The target is an amidase from Alphaproteobacteria, possibly just one domain of it: MRSTRHMTELDRLRAALVTVAKLVERNPTFAPIFLRLEEEIEAEEALASGDVLARARAVAAQSATR

The starting antibody Fv, numbered sequentially along each chain: VH: QVQLVESGPEMRKPGESLKISCKTSGYSFKYYWIAWVRQLPGKGLQWMGIILPVVDLTRYHPSVQGHVTMSTDSSLTTAYLQWSSLKASDTGIYYCARERQGENTRGGADSWGQGTLVTVSS VL: DIQLTQSPDSLAVSLGERATINCKSSQSLLNSRFGKNGLAWYQHKSGQPPKLLFFWASTRASGVSDRFSGSGSGTDFTLTIDNLQAEDVALYYCQHTLRSPRNFGQGTKLEIK

In silico complex, binder last:
């Protein structure tokens, strides 16, 4: 559940980032929103990476017992 | 003058639906994050999530993810918090708040609604 | 997620004295892009909405008395109220603003001794 949640959140954040990038092009005063979204994405990517590693370790442990 | 005016107190039974509102004025609604913060009986403040109206982006606290829905109507400069099925444990006070913007985007919530009391009991 | 722990849970302080409230986070709150800590303080009086006191740990919000000060960095933060007044009786909360979820501390109840 948490691993699926992080991937879904990333999709939403990345879509929002594209839209905000266009706003900043038109009006640079919106740059802080863009920067905040980048930081949210970085945090979510870190969680997703850690979650993938945990899943890979679990699968590897199963293979070792077979 | 920045104002957030929340809808009035609500009484419901478990399993019923509810949508409460936060009418805003005095600022550019679409470009500020709106947070929802609740206080359950005997508990402190709990951050529930935020919404950015311009892109309809929501981020929920895991404890309420899937239980509540945040939305906005930019033509009415109004934010909403909604339950499809209330629980008795949802009883509490619900605040909307506007987060700071600009260079201080990490500056917390500087304008608050007065709170909506939600009572869920048999 | 980042968790915040306040201490003490409650305290009683005599009028005119100093109150000190601590907030400790489970992770550093330093925002590397701004070189500042993403921590806010709020005052919550009965029957009123919360009021922002400080952001970026030590930057005073508009309309906040200079008797209040915020300090700290990394994982350890302090709210100090000098020359305590009766009007300062409230619950006090820290909140991190670094990323979602933006958890609050559990709160500290301040009373007049």

Every structure and binding outcome here comes from prediction, and nothing has been measured.

## Trial 1: VH 54

The substitution is VH valine 54 to lysine, where the valine grazes target Leu23. Built from the starting design, this variant is predicted to be a much weaker binder, so the parent stays. No reliable pose emerges, but a long, charged side chain probably suits this hydrophobic spot poorly.

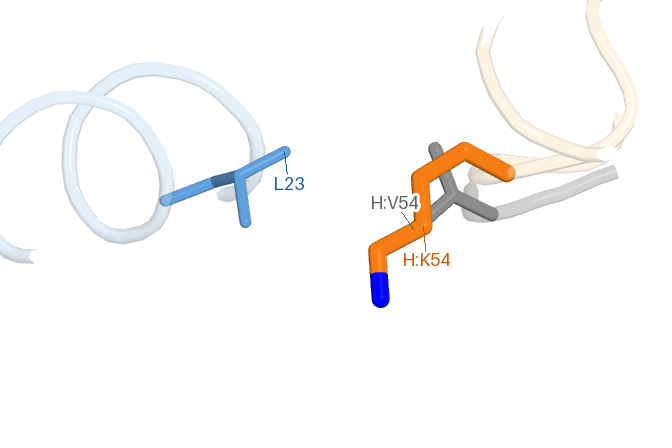
VH valine 54 to lysine near target Leu23, with the old side chain gray, the new one orange and target residues blue. The close-ups each come from a single predicted structure, whose polar contacts are dashed; the text counts only contacts that most of the models share.

## Trial 2: VL 34

VL phenylalanine 34 to glutamine replaces a ring that brushes target Glu39. The modelled hold on the target is weaker, and the parent is kept. The glutamine makes no lasting target contact, suggesting that the ring supplies useful surface or supports its loop.

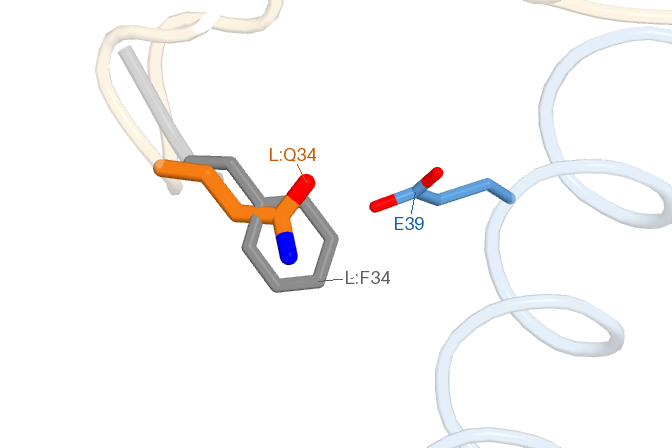
VL phenylalanine 34 to glutamine beside target Glu39.

## Trial 3: VH 52, 54, 106 and VL 33

This trial combines VH leucine 52 to isoleucine, valine 54 to alanine and arginine 106 to tyrosine with VL arginine 33 to tyrosine. The first two lightly touch target Ile33 and Leu23, respectively. VH Arg106 pairs with target Glu39 while lying against the like-charged Arg36. VL Arg33 bridges to target Glu38 and Glu42, rests on Glu39 and hydrogen-bonds to the Leu35 backbone.

According to the prediction, the set makes the binder far worse at holding the target, and it is dropped. The pose is uncertain. Removing both arginines from an acidic patch may be costly, though no substitution is isolated.

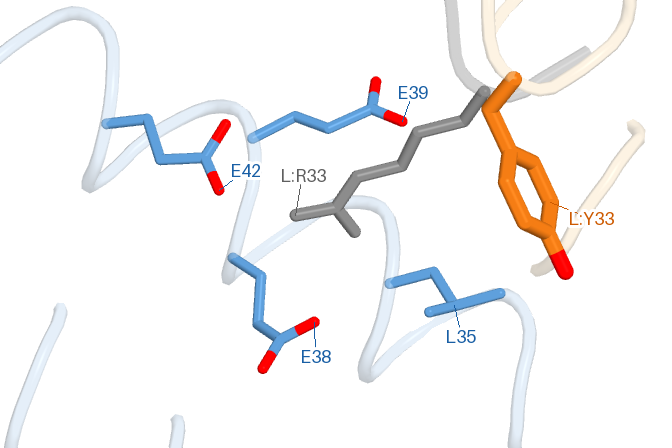
VL arginine 33 to tyrosine, overlaid on the parent's pose, with target Leu35, Glu38, Glu39 and Glu42.

## Trial 4: VL 34

VL phenylalanine 34 to tyrosine adds a hydroxyl to the ring that skims target Glu39. The computed verdict is favorable, and this becomes the parent. The tyrosine lightly touches target Leu35 and Glu39, VL Arg33 settles against target Glu38, and VH Gln101 leaves target Ile33. Given the glutamine result, the position seems to prefer a ring, with a polar tip suiting the acidic neighborhood.

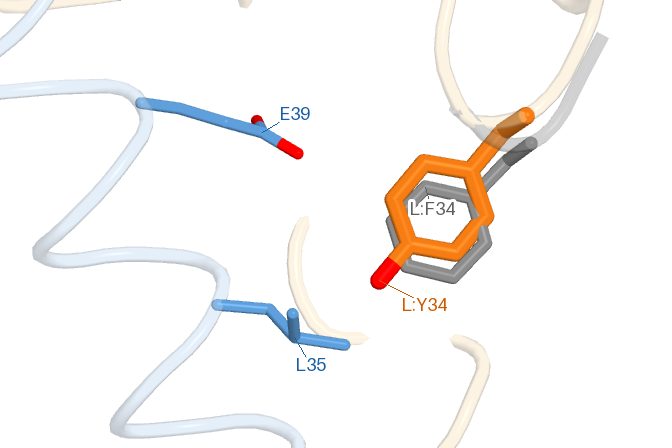
VL phenylalanine 34 to tyrosine beside target Leu35 and Glu39.

## Trial 5: VH 54, 57, 99 and VL 100

The substitutions are VH valine 54 to leucine, leucine 57 to methionine and glutamate 99 to tryptophan, plus VL serine 100 to threonine. In the parent, these residues respectively contact target Leu23, lie along Arg12, Leu13 and Ala16, pair with Arg36, and hydrogen-bond to Glu40.

The model estimates sharply diminished binding, so the parent stands. With no trustworthy pose, the cause is unclear, although tryptophan for glutamate is the most drastic change chemically.

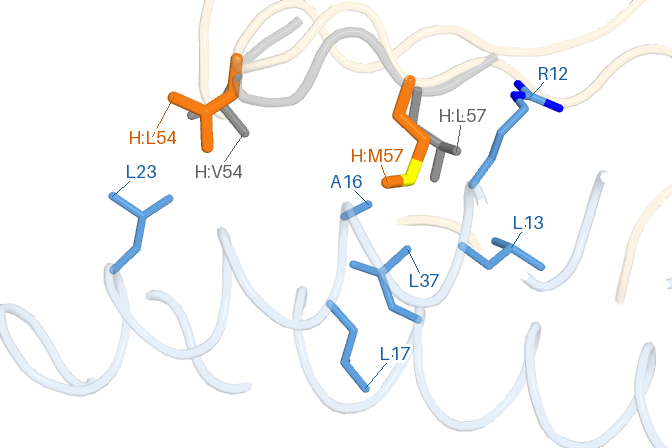
VH leucine 57 to methionine and valine 54 to leucine, overlaid on the parent's pose, near target Arg12, Leu13, Ala16 and Leu23.

## Trial 6: VH 32, 33, 106 and VL 30

Here VH tyrosine 32 to histidine, tryptophan 33 to phenylalanine and arginine 106 to leucine join VL leucine 30 to phenylalanine. VH Trp33 lies against target Arg36 and Leu37, and VH Arg106 sits by Arg36 while bridging to Glu39. The other two make no stable target contact.

The predicted outcome is a gain, and all four carry forward. VH Phe33 retains target Arg36, while the other new residues stay off the target. VH Tyr31 picks up target Leu23, and VL Arg33 shifts its packing toward target Leu35. Relieving repulsion with Arg36 may outweigh the lost salt bridge, but the credit belongs to the group.

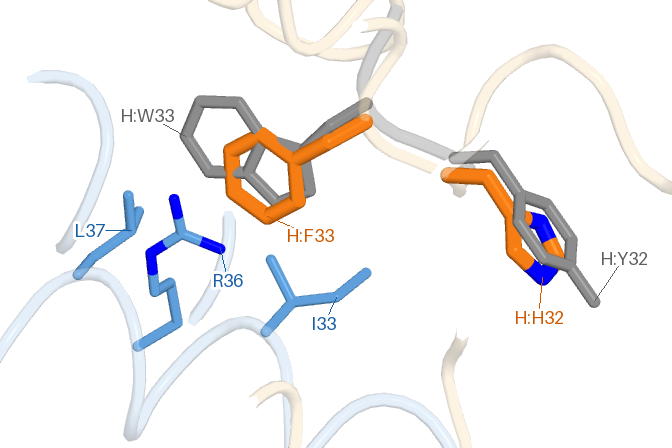
VH tryptophan 33 to phenylalanine and tyrosine 32 to histidine near target Ile33, Arg36 and Leu37.

## Trial 7: VH 31, 50, 52 and VL 99

This variant carries VH tyrosine 31 to tryptophan, isoleucine 50 to asparagine and leucine 52 to valine, with VL arginine 99 to leucine. The tyrosine rests on target Leu23 and Phe30. The others, in order, just reach target Arg36, Ile33, and Glu40 with Ala43.

It is predicted to be by far the weaker binder and is set aside. The pose moves: VH Trp31 meets target Phe30 and Ile33, VL Leu99 meets target Ala43 and Glu44, and VH Val54 and Arg59 lose target Leu23 and Leu13, respectively. The new packing may come at the expense of the overall fit.

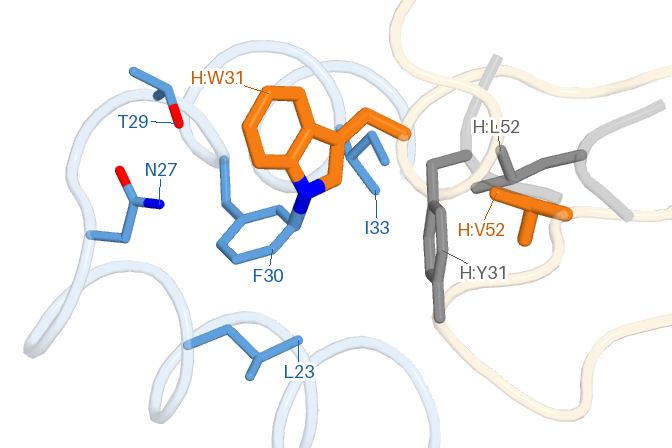
VH tyrosine 31 to tryptophan and leucine 52 to valine near target Leu23, Phe30 and Ile33.

## Trial 8: VH 31, 55, 99 and VL 31

VH tyrosine 31 to phenylalanine, valine 55 to isoleucine and glutamate 99 to tryptophan accompany VL asparagine 31 to arginine. The old residues respectively touch target Leu23 and Phe30, contact Ala16 and Thr19, pair with Arg36, and hydrogen-bond to Glu39.

The computed hold is much weaker, leaving the parent in place. No dependable pose is found. VH Trp99, shared with trial 5, is a suspect.

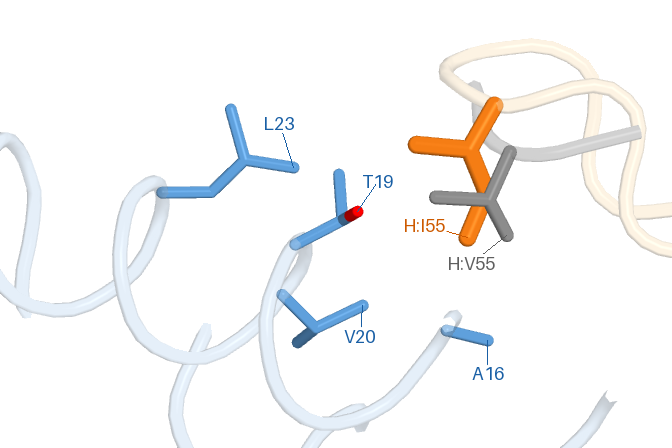
VH valine 55 to isoleucine near target Ala16, Thr19, Val20 and Leu23.

## Trial 9: VH 101, 105 and VL 31, 33

The substitutions are VH glutamine 101 to valine and threonine 105 to serine, with VL asparagine 31 to aspartate and arginine 33 to lysine. VH Gln101 touches target Ile33, and VH Thr105 touches target Pro32 and Arg36. VL Asn31 hydrogen-bonds to target Glu39, while VL Arg33 engages target Leu35, Glu38 and Glu39.

The prediction has this set holding the target less well, so it is discarded. VH Val101 keeps its contact, VH Ser105 loses touch, and VL Lys33 retains only packing with target Leu35. VL Asp31 puts a negative charge beside target Glu39, a plausible contributor to the loss.

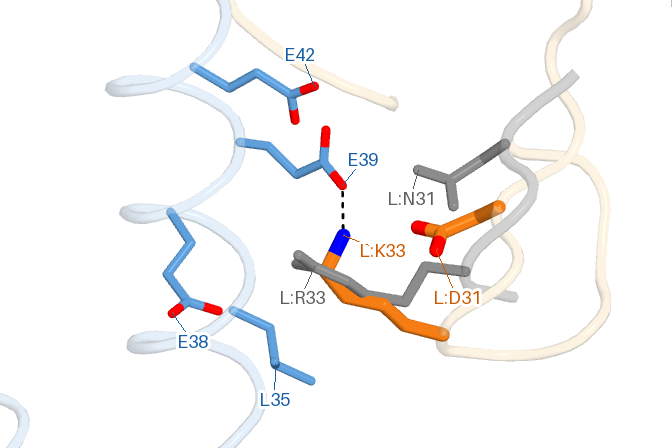
VL arginine 33 to lysine and asparagine 31 to aspartate near target Leu35, Glu38, Glu39 and Glu42.

## Trial 10: VH 33, 58, 59 and VL 34

This trial makes VH phenylalanine 33 to tyrosine, threonine 58 to methionine and arginine 59 to glutamine, plus VL tyrosine 34 to glycine. The aromatics lean on target Arg36 and Leu35, respectively, and the threonine grazes target Glu9. VH Arg59 bridges to target Glu9, Glu40 and Glu44 and lies against Leu13.

The modelled verdict is strongly unfavorable, and the parent remains. The pose is unresolved, but neutralizing an arginine amid glutamates and deleting the VL ring could both hurt.

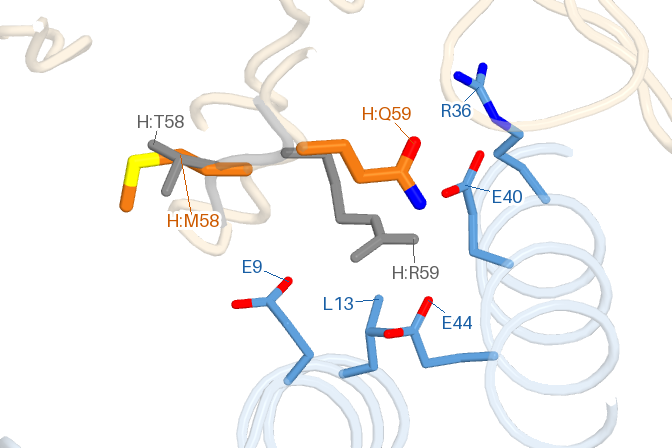
VH arginine 59 to glutamine and threonine 58 to methionine, overlaid on the parent's pose, near target Glu9, Leu13, Glu40 and Glu44.

## Trial 11: VH 31, 52, 54, 105

All in VH, the substitutions are tyrosine 31 to proline, leucine 52 to lysine, valine 54 to proline and threonine 105 to arginine. Between them, the old residues touch target Leu23, Phe30, Pro32, Ile33 and Arg36.

The model estimates a steep drop in binding, so none is kept. It cannot place the variant reliably. The prolines may distort their loops, and the positive charges would face hydrophobic residues and target Arg36.

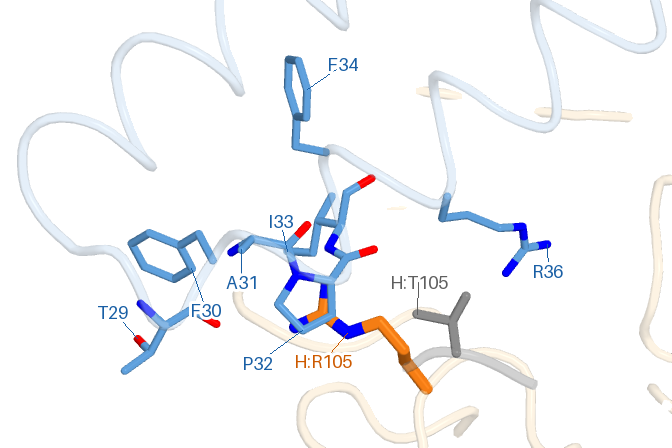
VH threonine 105 to arginine, overlaid on the parent's pose, near target Pro32, Ile33 and Arg36.

## Trial 12: VH 99

VH glutamate 99 to tryptophan, now alone, replaces a salt-bridge partner of target Arg36. Against the parent, the predicted outcome is a large loss, and it is not adopted. The tryptophan only skims Arg36, VL Ser100 loses a hydrogen bond to target Glu40, and VL Arg33 leaves target Leu35. Lost charge pairing and added bulk probably both matter, and this substitution could account for trials 5 and 8.

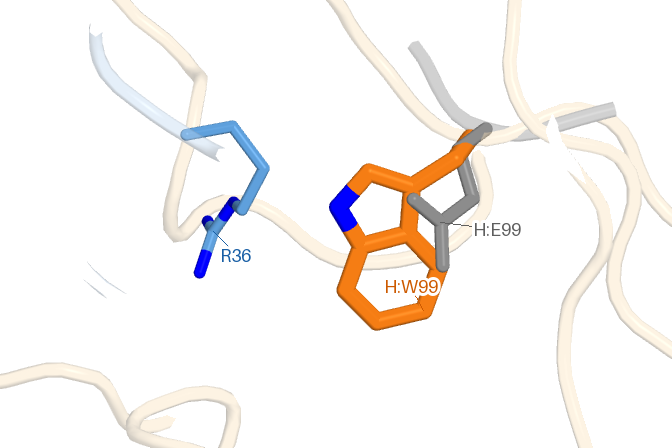
VH glutamate 99 to tryptophan beside target Arg36.

## Trial 13: VH 50, 105 and VL 33, 102

VH isoleucine 50 to leucine and threonine 105 to glutamine come with VL arginine 33 to lysine and arginine 102 to asparagine. Both VH residues touch target Arg36, the isoleucine faintly, and the threonine also meets Pro32. VL Arg33 engages target Leu35, Glu38 and Glu39, while VL Arg102 sits near the like-charged Arg36.

The variant is predicted to be neither stronger nor weaker, so the parent stays. VL Lys33 bridges to target Glu38, Glu39 and Glu42, and VL Asn102 hydrogen-bonds to target Arg36. However, VH Gln105 only grazes target Pro32, and VH Glu99 loses its salt bridge. Gains and losses apparently cancel.

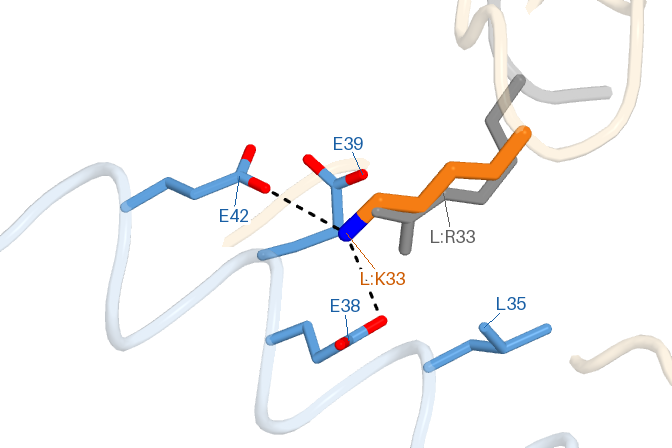
VL arginine 33 to lysine near target Leu35, Glu38, Glu39 and Glu42.

## Trial 14: VH 31, 109 and VL 31, 38

The substitutions are VH tyrosine 31 to alanine and alanine 109 to leucine, with VL asparagine 31 to histidine and glycine 38 to alanine. The tyrosine contacts target Leu23 and Phe30, the asparagine hydrogen-bonds to target Glu39, and the others have no persistent target contact.

The computed hold is stronger, making this the new parent. VH Ala31 keeps target Phe30, VL His31 keeps the hydrogen bond, and the other two remain off the target. The pose shifts, bringing VH Leu52 against target Ile33 and moving VH Val54 from target Leu23 to Phe30. The smaller alanine may permit this reseating, though its effect is not isolated.

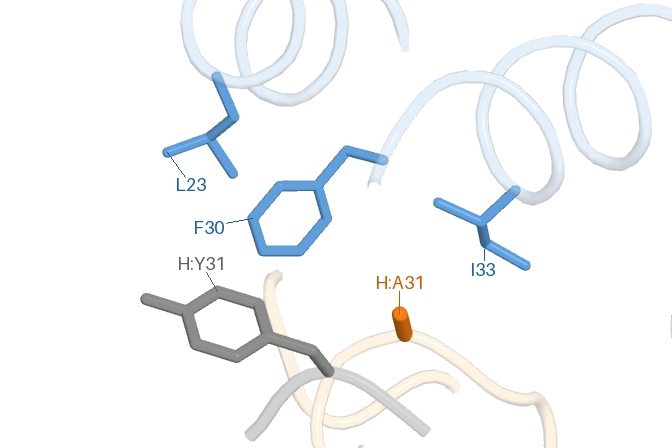
VH tyrosine 31 to alanine near target Leu23, Phe30 and Ile33.

## Trial 15: VL 102

VL arginine 102 to histidine changes a residue that, in this parent, pairs with target Glu40 while sitting near Arg36. According to the prediction, it makes the binder worse at holding the target, so the arginine stays. The histidine loses the salt bridge and just brushes Arg36. That bridge seems worth the nearby repulsion. The asparagine in trial 13 had other substitutions alongside it and a parent lacking this bridge.

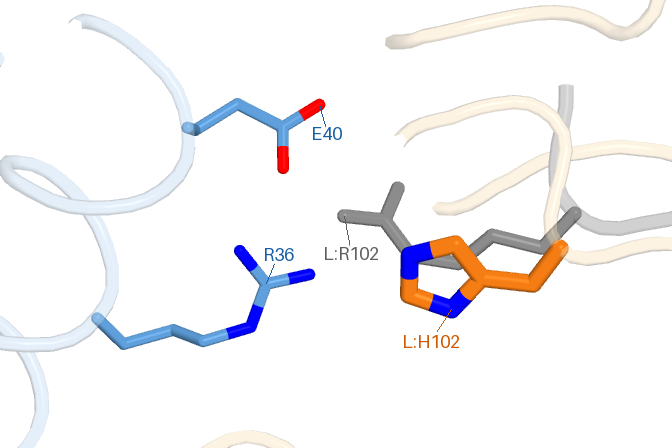
VL arginine 102 to histidine near target Arg36 and Glu40.

## The resulting design

The best design comes from trial 14 and includes the substitutions of trials 4 and 6. It is predicted to bind far better than the start, with a confidently modelled interface: VH: QVQLVESGPEMRKPGESLKISCKTSGYSFKAHFIAWVRQLPGKGLQWMGIILPVVDLTRYHPSVQGHVTMSTDSSLTTAYLQWSSLKASDTGIYYCARERQGENTLGGLDSWGQGTLVTVSS VL: DIQLTQSPDSLAVSLGERATINCKSSQSLFHSRYGKNALAWYQHKSGQPPKLLFFWASTRASGVSDRFSGSGSGTDFTLTIDNLQAEDVALYYCQHTLRSPRNFGQGTKLEIK

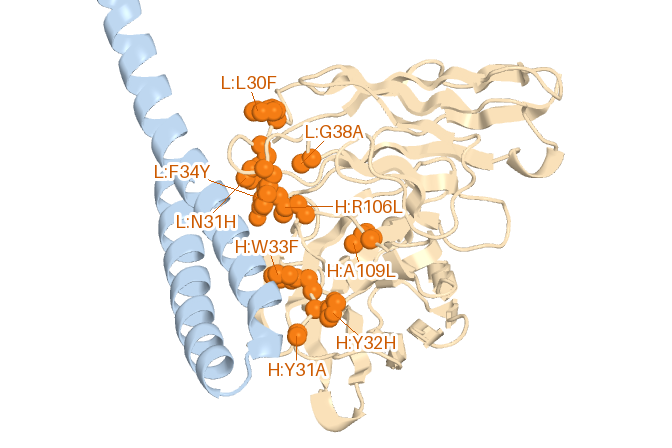
The final complex, with the target pale blue, the binder pale orange and side chains that differ from the start as orange spheres.

On this helical surface, the predictions favor positive charge facing the glutamates: VH Arg59 at target Glu9, Glu40 and Glu44, VL Arg102 at Glu40, and VL Arg33 at Glu39 and Glu42. They also favor hydrogen-bond donors there, with VL His31 and the aromatic Tyr34 at target Glu39 and VL Ser100 at Glu40. Target Arg36 is best served by VH Glu99, with uncharged VH Phe33, Thr105 and Leu106 around it. Small to medium hydrophobic residues at VH 31, 52, 54, 55 and 57 cover target Leu13, Ala16, Thr19, Phe30 and Ile33.

The clearest things to avoid, each predicted to weaken binding alone, are lysine at VH 54, tryptophan at VH 99, glutamine at VL 34 and histidine at VL 102. Grouped substitutions more tentatively argue against an acid at VL 31, neutralizing VH 59 or VL 33, and prolines in the VH contact loops.